# Mutations in a minibinder against a peptidase M15C domain-containing protein

The binder covers a largely helical surface of a bacterial peptidase M15C domain-containing protein, where hydrophobic side chains from helices and neighboring strands lie among charged residues. Structures and outcomes alike come from a prediction model, with nothing measured in a laboratory.

Target sequence: MKLSEKQRKFTVMVGNFVIWAHGEGYELTYGHAWRDKETQARLVEKGLSKTLDSKHCDRLAIDFNLFVDGQYTDDKEAYRPLGEYWEGIGGRWGGRFGVEPANYGTEVGWDAGHFEFGG

Starting binder sequence: QFSFEDAAMVVAEMLLSGMSFEEAEEELRRLLAEETSPEIREFLQMMIRMVQEGIRRQARRRARRAQ

A model of the two together, with the target as the first chain:
């Protein structure tokens, strides 16, 4: 798979993930661009992106801040439902980093807010 | 022609920028009221349906937690 195809797939995964998360009460904010260049160009052409930040996603990973029911949290365990959902759609979750597989059920690794392309 | 995935990307960006689902719907309906292109109107309507489903999901979650 080409890098541009991975970036497109990653962008689609993030879009679906964010909508799901907000619907479940997990409010996410981001710190860098995540959208692929072709999608961004189409949105700008139609005027739909100029009311939204037009930064491009040129990476295969994103980090989020998490608010649960309006309250900011840095609790690693609060990310677990999100991390498991992300893995279920084929992503790689930073909450596994530094954790032995046998301990996945009871321990969240050092990068709980990190979500990346899994392929 | 815009896909369902394109619509999801725009909605997600609105949410990541700090909008609630309700705020996103309000903005999308404002854009729809001024739009004359059938293609763009259909795209906006896709996004509104996604946002409405998000509102319903949040309401069901709140009802479960309130008991």
């Amino acid at each position: 798979m080409k890098l541009s195809e991975k970036q497109r797939k990653f962008t689609v995964m993030v879009g679906n993930f964010v909508i799901w998360a907000h619907g479940e009460g997990y409010e996410l904010t981001y710190g860098h661009a995540w959208r692929d260049k072709e999608t961004q160009a189409r949105l700008v052409e139609k005027g739909l992106s100029k009311t939204l930040d037009s930064k491009h996603c040129d990476r295969l990973a994103i980090d989020f801040n998490l608010f649960v029911d309006g309250q900011y949290t840095d609790d690693k365990e609060a990310y677990r439902p999100l991390g498991e959902y992300w893995e279920g759609i084929g992503g790689r979750w930073g909450g596994r980093f530094g954790v032995e597989p046998a301990n996945y059920g009871t321990e969240v690794g050092w990068d709980a807010g990190h979500f990346e392309f899994g392929g | 022609q815009f896909s369902f995935e394109d619509a999801a990307m725009v909605v997600a960006e609105m949410l990541l920028s700090g909008m609630s689902f309700e705020e996103a719907e309000e903005e999308l309906r404002r854009l729809l009221a001024e739009e004359t292109s059938p293609e763009i109107r259909e795209f906006l309507q896709m996004m509104i349906r996604m946002v409405q489903e998000g509102i319903r999901r949040q309401a069901r979650r709140r009802a479960r937690r309130a008991q």

The 67-residue binder has three helices. Helix 1 supplies most of the interface, helix 2 meets target I19, H22 and G23, and helix 3 reaches target E24. Residues belong to the binder unless marked as the target's. Each mutant is built on the running best, initially the starting design.

## L16F

L16, in helix 1, nestles among target V18, L28, T29, Y30, W34 and F64. Once L16F is made, the binder is predicted to grip the target far more loosely. No reliable binding mode emerges, suggesting that this pocket cannot accommodate an aromatic ring. Leucine stays.

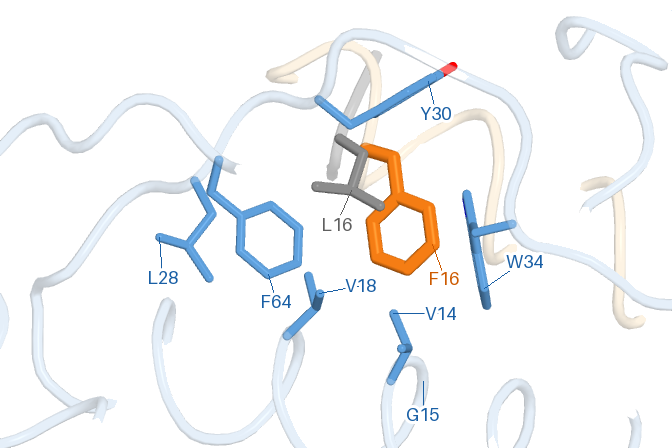
L16F overlaid on the earlier pose, with the old side chain gray, the new one orange and target residues, including V18, L28, Y30 and F64, blue. Here and below, any dashes link polar atoms that lie close in one sampled model; some don't hold up in repeat predictions, and the text doesn't count them.

## F43L

F43, in helix 3, rests against target L43 and L48. With F43L in place, predicted binding rises, and the mutation is carried forward. The leucine makes no lasting target contact, but the binder shifts: A8 meets target G15, M9 meets target V14, and R57 forms a salt bridge with target E24. Removing the bulky ring may let the helices settle better.

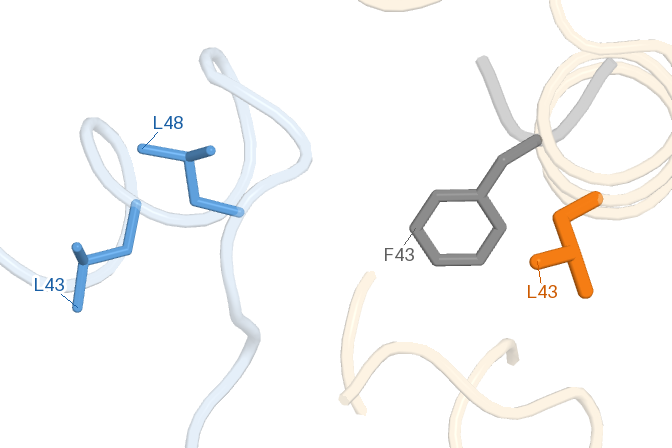
F43L beside target L43 and L48.

## F21L, G54Y, R61K and R64H

F21, in helix 2, covers target I19, H22 and G23. In helix 3, G54 grazes target G23, R61 engages target E24, G25 and D69, and R64 pairs with target E24. The mutations appear to impair modelled binding severely and are dropped. The complex becomes uncertain, perhaps through crowding at position 54 or weakened polar contacts, though no single cause is isolated.

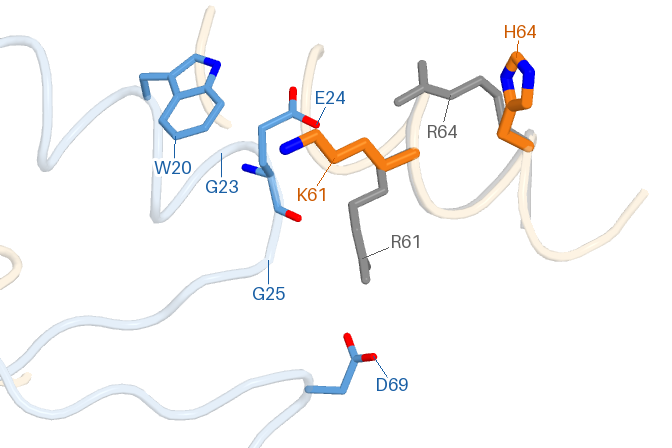
R61K and R64H overlaid on the earlier pose, near target E24, G25 and D69.

## E13D and M19Y

E13, in helix 1, only brushes target Y30, and loop residue M19 has no stable partner. Swapped into the running best, the pair boosts predicted binding and is kept. In a shifted pose, D13 hydrogen-bonds to target Y30 and touches target L43, Y19 skims target Q40 and A41, and L16 gains a backbone-to-backbone hydrogen bond with target Y30. The shorter acid may let helix 1 approach the target strand, although either mutation could be responsible.

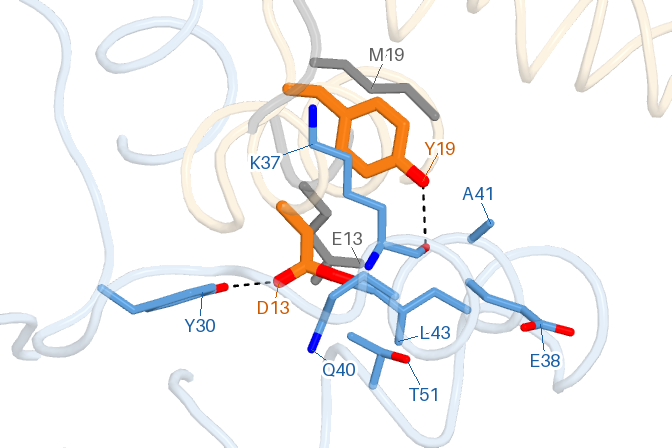
E13D and M19Y near target Y30, Q40, A41 and L43.

## M9H, V11F, D13W and L16Y

Along helix 1, M9 touches target T11, V14 and H56, V11 meets target I19, D13 bonds to target Y30, and L16 fills its pocket. Against the running best, this mutant is expected to lose heavily on binding and is discarded. It cannot be placed reliably, plausibly because the added rings overcrowd a close-fitting face.

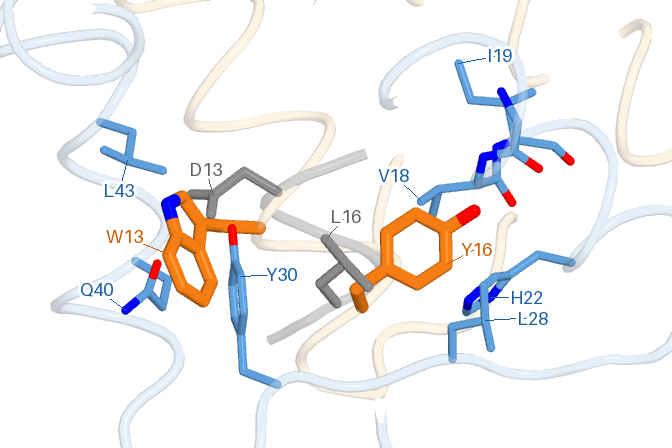
L16Y and D13W overlaid on the earlier pose, near target V18, L28, Y30 and Q40.

## E27K and L31I

Neither E27 nor L31, both in helix 2, consistently touches the target. The mutant's computed affinity is much lower than that of the running best, so it is set aside. The new residues also lack steady contacts. R64 gains a salt bridge with target E24, while L16 loses its backbone bond to target Y30. Charge reversal or β-branching may act indirectly by disturbing the binder's helices.

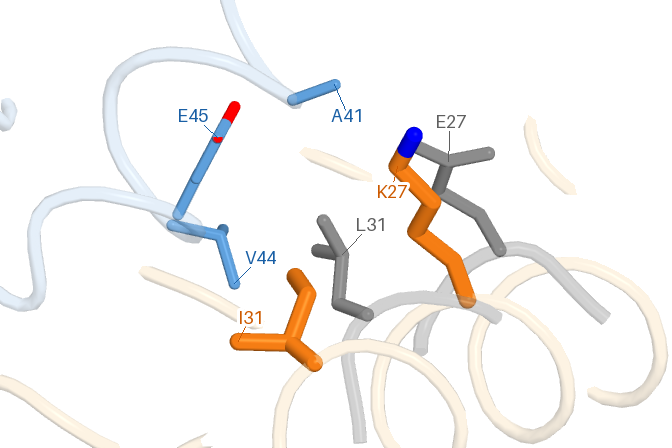
L31I and E27K with target A41, V44 and E45.

## V11M

V11, in helix 1, leans on target I19. Once V11M is made, the binder is expected to hold the target more loosely, so valine stays. Methionine still meets target I19, and D13 gains a hydrogen bond to target Q40, but A8 and M9 lose target G15 and V14, respectively. The longer side chain may nudge helix 1 out of position.

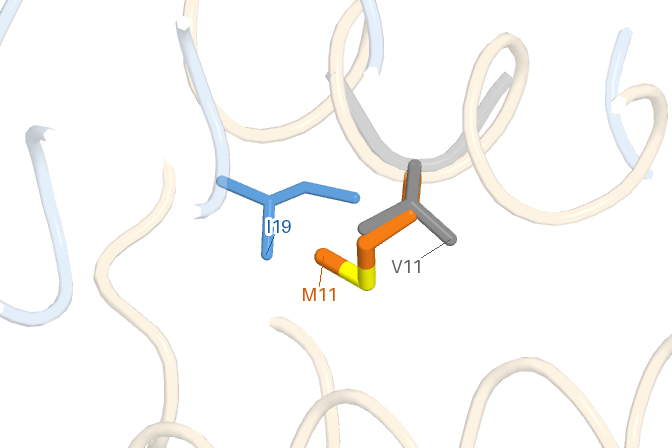
V11M beside target I19.

## F2Y

F2, in the N-terminal loop, lies against target L48. With F2Y in place, predicted binding stays level, and the running best is unchanged. Tyrosine touches target L52 instead, while A8, M9 and R57 lose packing against target G15, V14 and E24, respectively. This edge of the interface seems to accept either ring.

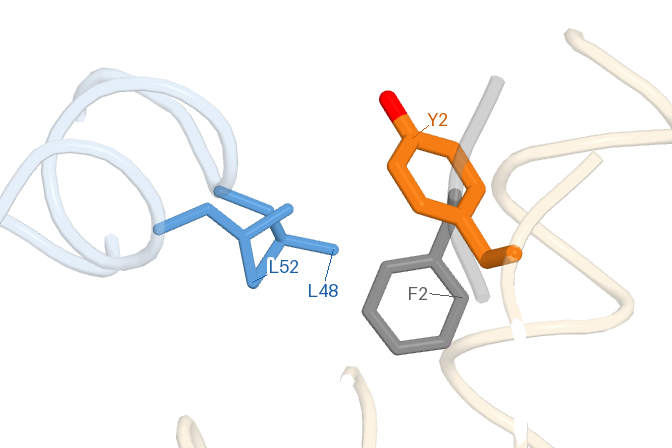
F2Y with target L48 and L52.

## V10D, L15M, E23K and L44V

In helix 1, V10 touches target L48, and L15 touches target V18, I19 and H22. E23 in helix 2 pairs with target K37, while L44 in helix 3 has no regular target partner. The set appears to weaken modelled binding greatly and is dropped. No dependable pose remains. Likely liabilities are an acid beside target L48 and a lysine facing target K37.

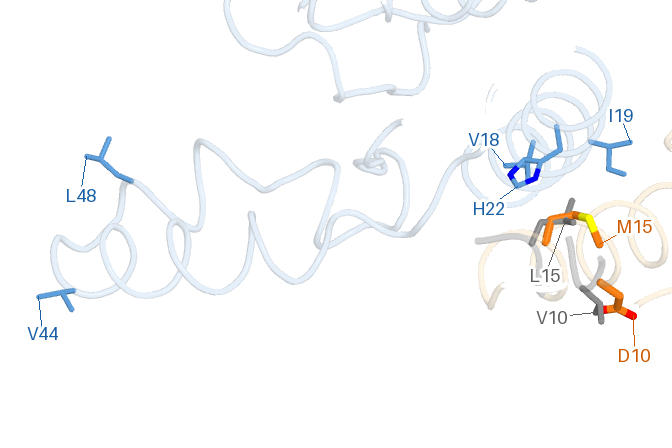
L15M and V10D near target V18, I19, H22 and L48.

## F2Y, F4Q, V10L and R57H

F2 and V10 both touch target L48, F4 in helix 1 makes no lasting contact, and R57 in helix 3 lies on target G23 and pairs with target E24. Introduced into the running best, these changes boost predicted binding and are all carried forward. L10 spans target L48, T51 and L52, Y2 meets target L52, H57 hydrogen-bonds to target E24, and Q4 stays free, while A8 loses target G15. Leucine's wider hydrophobic reach is a plausible contributor, but it is not tested alone.

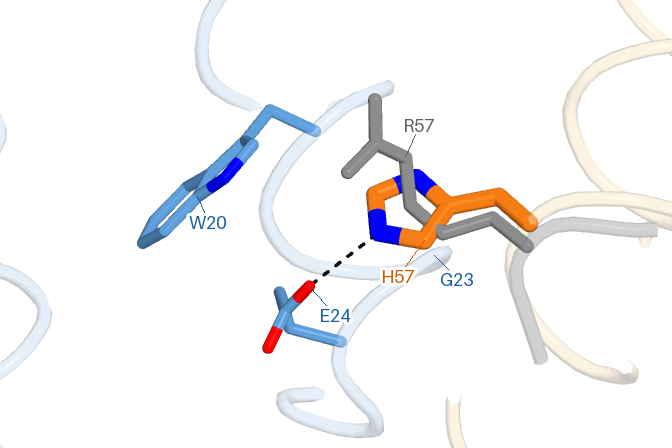
R57H near target W20, G23 and E24.

## L15Y and E23Q

L15 sits against target V18, I19 and H22, and E23 forms a salt bridge with target K37. Against the running best, the pair is predicted to lose by a wide margin and is not kept. Its placement is uncertain. Tyrosine may be too large for this site, and glutamine cannot preserve the charge pair.

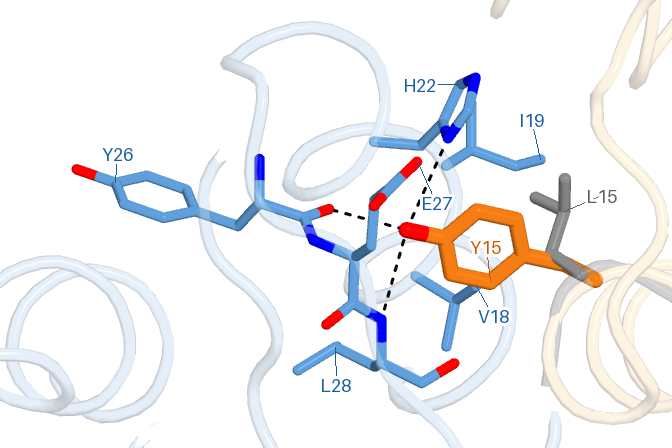
L15Y near target V18, I19, H22 and L28.

## D13G and L43Y

D13 hydrogen-bonds to target Y30, and binder L43 now touches target L48. The mutant's modelled affinity is far below that of the running best, so it is discarded. Neither new residue holds a contact, the binder shifts, and D6 and M9 lose packing as L16 loses its backbone bond to target Y30. Glycine may loosen helix 1, while tyrosine restores bulk whose removal was favorable.

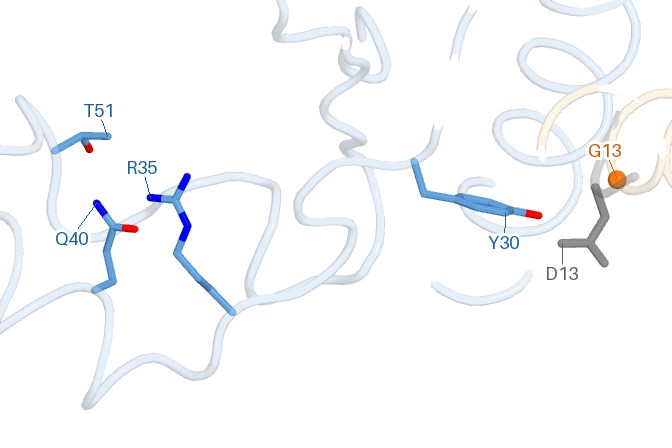
D13G with target Y30, R35, Q40 and T51.

## L10I and L15V

L10 covers target L48, T51 and L52, and L15 covers target V18, I19 and H22. Once both mutations are made, the predicted grip is far looser, so the leucines stay. No trustworthy pose is found. The β-branched replacements remain hydrophobic, but may fit these surfaces, or the helix itself, less well.

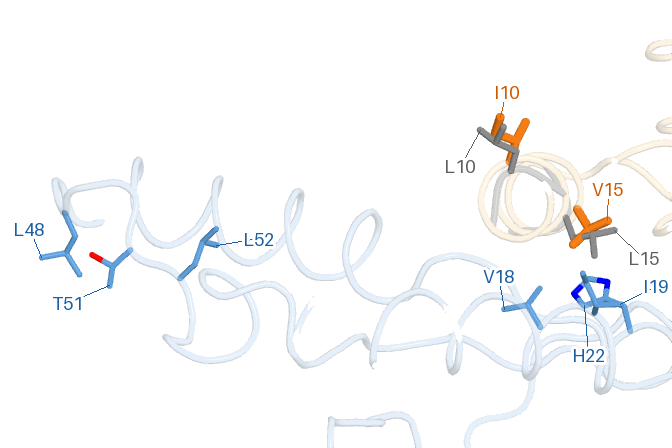
L15V and L10I with target V18, I19, H22, L48, T51 and L52.

## A8V and L10T

A8, in helix 1, lightly touches target G15, N16 and I19, while L10 lies across target L48, T51 and L52. With A8V and L10T in place, computed binding falls, and neither is kept. V8 presses on target G15 and N16, and E5 gains a salt bridge with target R8, but T10 has no stable contact and the L16 backbone bond disappears. Lost hydrophobic packing probably outweighs the gains.

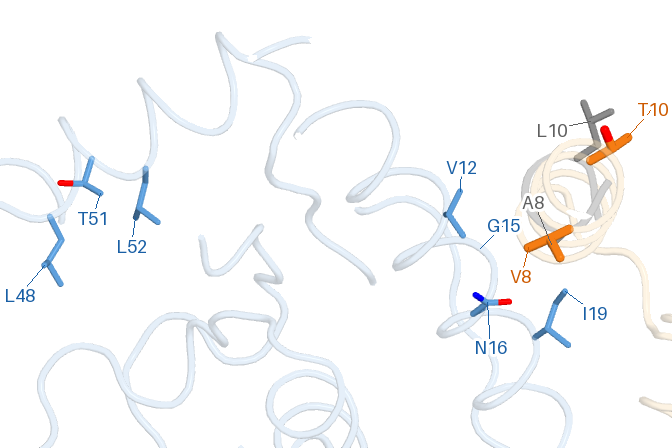
A8V and L10T near target G15, N16, L48 and L52.

## M9T, D13L, L16Q and R61N

M9 touches target T11 and V14, D13 and the pocket residue L16 bond to target Y30, and R61 bonds to the backbone of target E24. The combination appears to impair predicted binding sharply and is dropped. The pose is unresolved, possibly because a polar amide enters the hydrophobic pocket while position 13 loses its hydrogen bond.

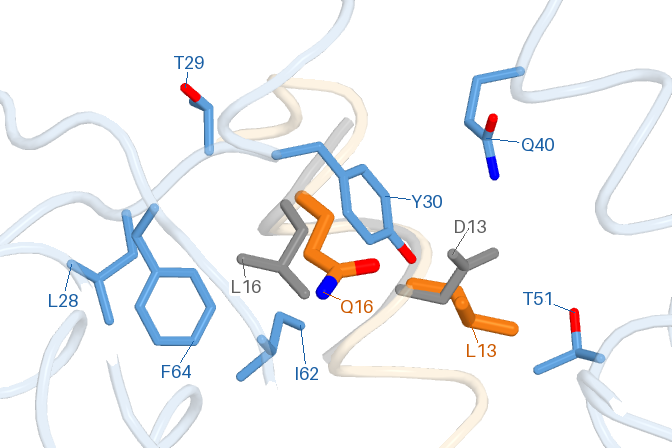
L16Q and D13L overlaid on the earlier pose, near target L28, Y30, Q40 and F64.

## D6T and F21W

D6, in helix 1, touches target L52, and F21 rests on target I19, H22 and G23. Swapped into the running best, these changes greatly reduce modelled binding and are set aside. T6 has no steady partner, W21 loses target G23, and M9, S17 and L43 lose packing against target V14, Q40 and L48, respectively. The larger ring may displace the binder, though D6T could also contribute.

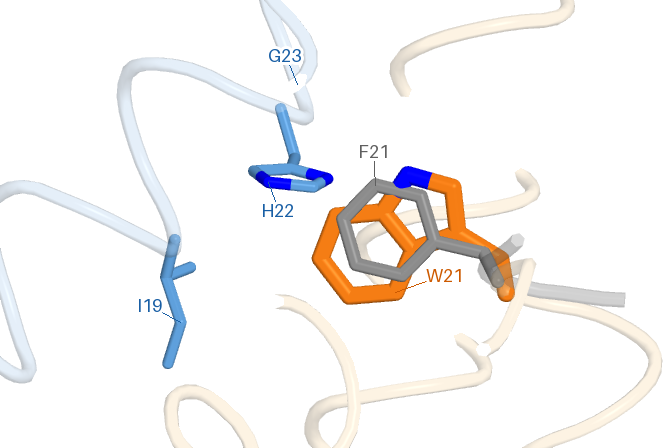
F21W beside target I19, H22 and G23.

## Y2F, L10I, D13L and Y19M

Y2 and L10 share the patch around target L52, D13 bonds to target Y30, and Y19 lies against target K37 and Q40. Against the running best, this mutant is expected to lose badly on binding and is discarded. No reliable complex is obtained. L10I and D13L each recur from other unfavorable combinations, which casts suspicion on them without isolating either.

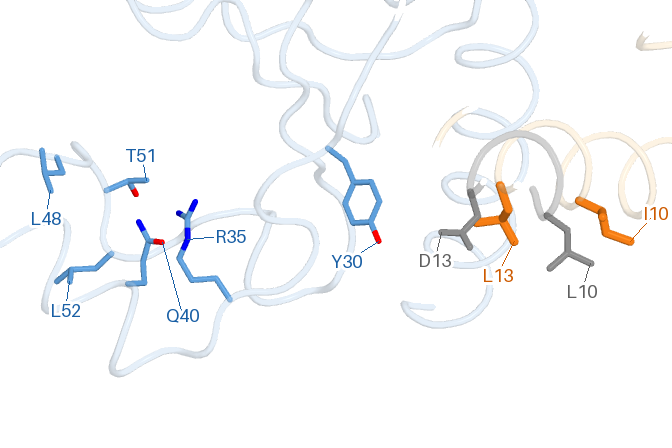
D13L and L10I near target Y30, Q40, L48 and L52.

## V11I

V11 contacts target I19. The V11I mutant's predicted affinity is about the same as that of the running best, so valine is retained. Isoleucine keeps that contact, and Y2 additionally reaches target L48. A slightly larger β-branched side chain seems tolerated here.

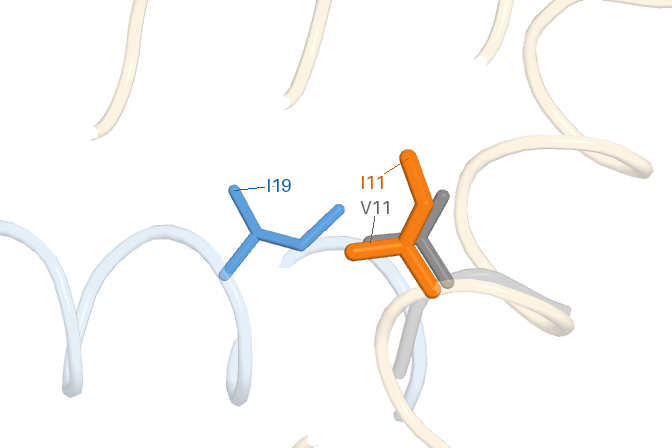
V11I beside target I19.

## The design with F2Y, F4Q, V10L, E13D, M19Y, F43L and R57H

The overall best design is predicted to bind far better than the start, with a confidently modelled interface.

Final binder sequence: QYSQEDAAMLVADMLLSGYSFEEAEEELRRLLAEETSPEIRELLQMMIRMVQEGIRHQARRRARRAQ

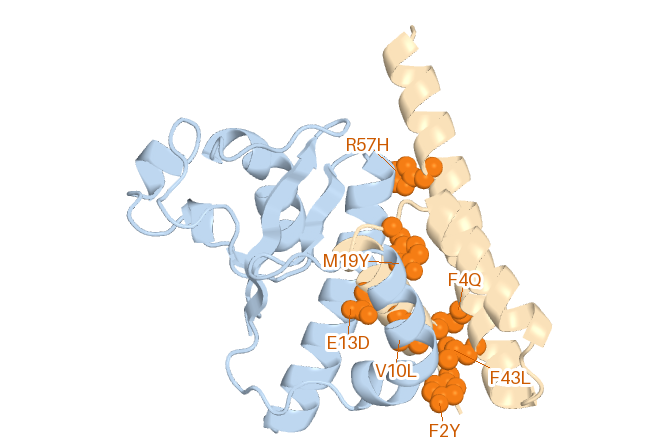
The final complex, with the target pale blue, the binder pale orange and side chains that differ from the start as orange spheres.

The predictions favor an interface carried by closely fitting aliphatic side chains on helix 1. Leucine suits position 16, in the pocket of target V18, L28, Y30 and F64, where phenylalanine alone is very costly. Valine or isoleucine suits position 11 better than methionine does, and leucine is preferred over phenylalanine at position 43 in helix 3.

Other preferences rest on combined mutations and are less certain. They include leucine at 10 across target L48, T51 and L52, leucine at 15 and phenylalanine at 21 against target I19 and H22, and aspartate at 13 bonding to target Y30. At the rim, the favored design offers target K37 a tyrosine at 19 and an acid at 23, and offers target E24 hydrogen-bond donors or positive charges at 57, 61 and 64.

The predictions argue against larger rings at 15, 16 and 21, polar or β-branched replacements for the leucines of helix 1, and loss of the hydrogen bond at 13. Even changes in helix 2 without direct target contact can be costly.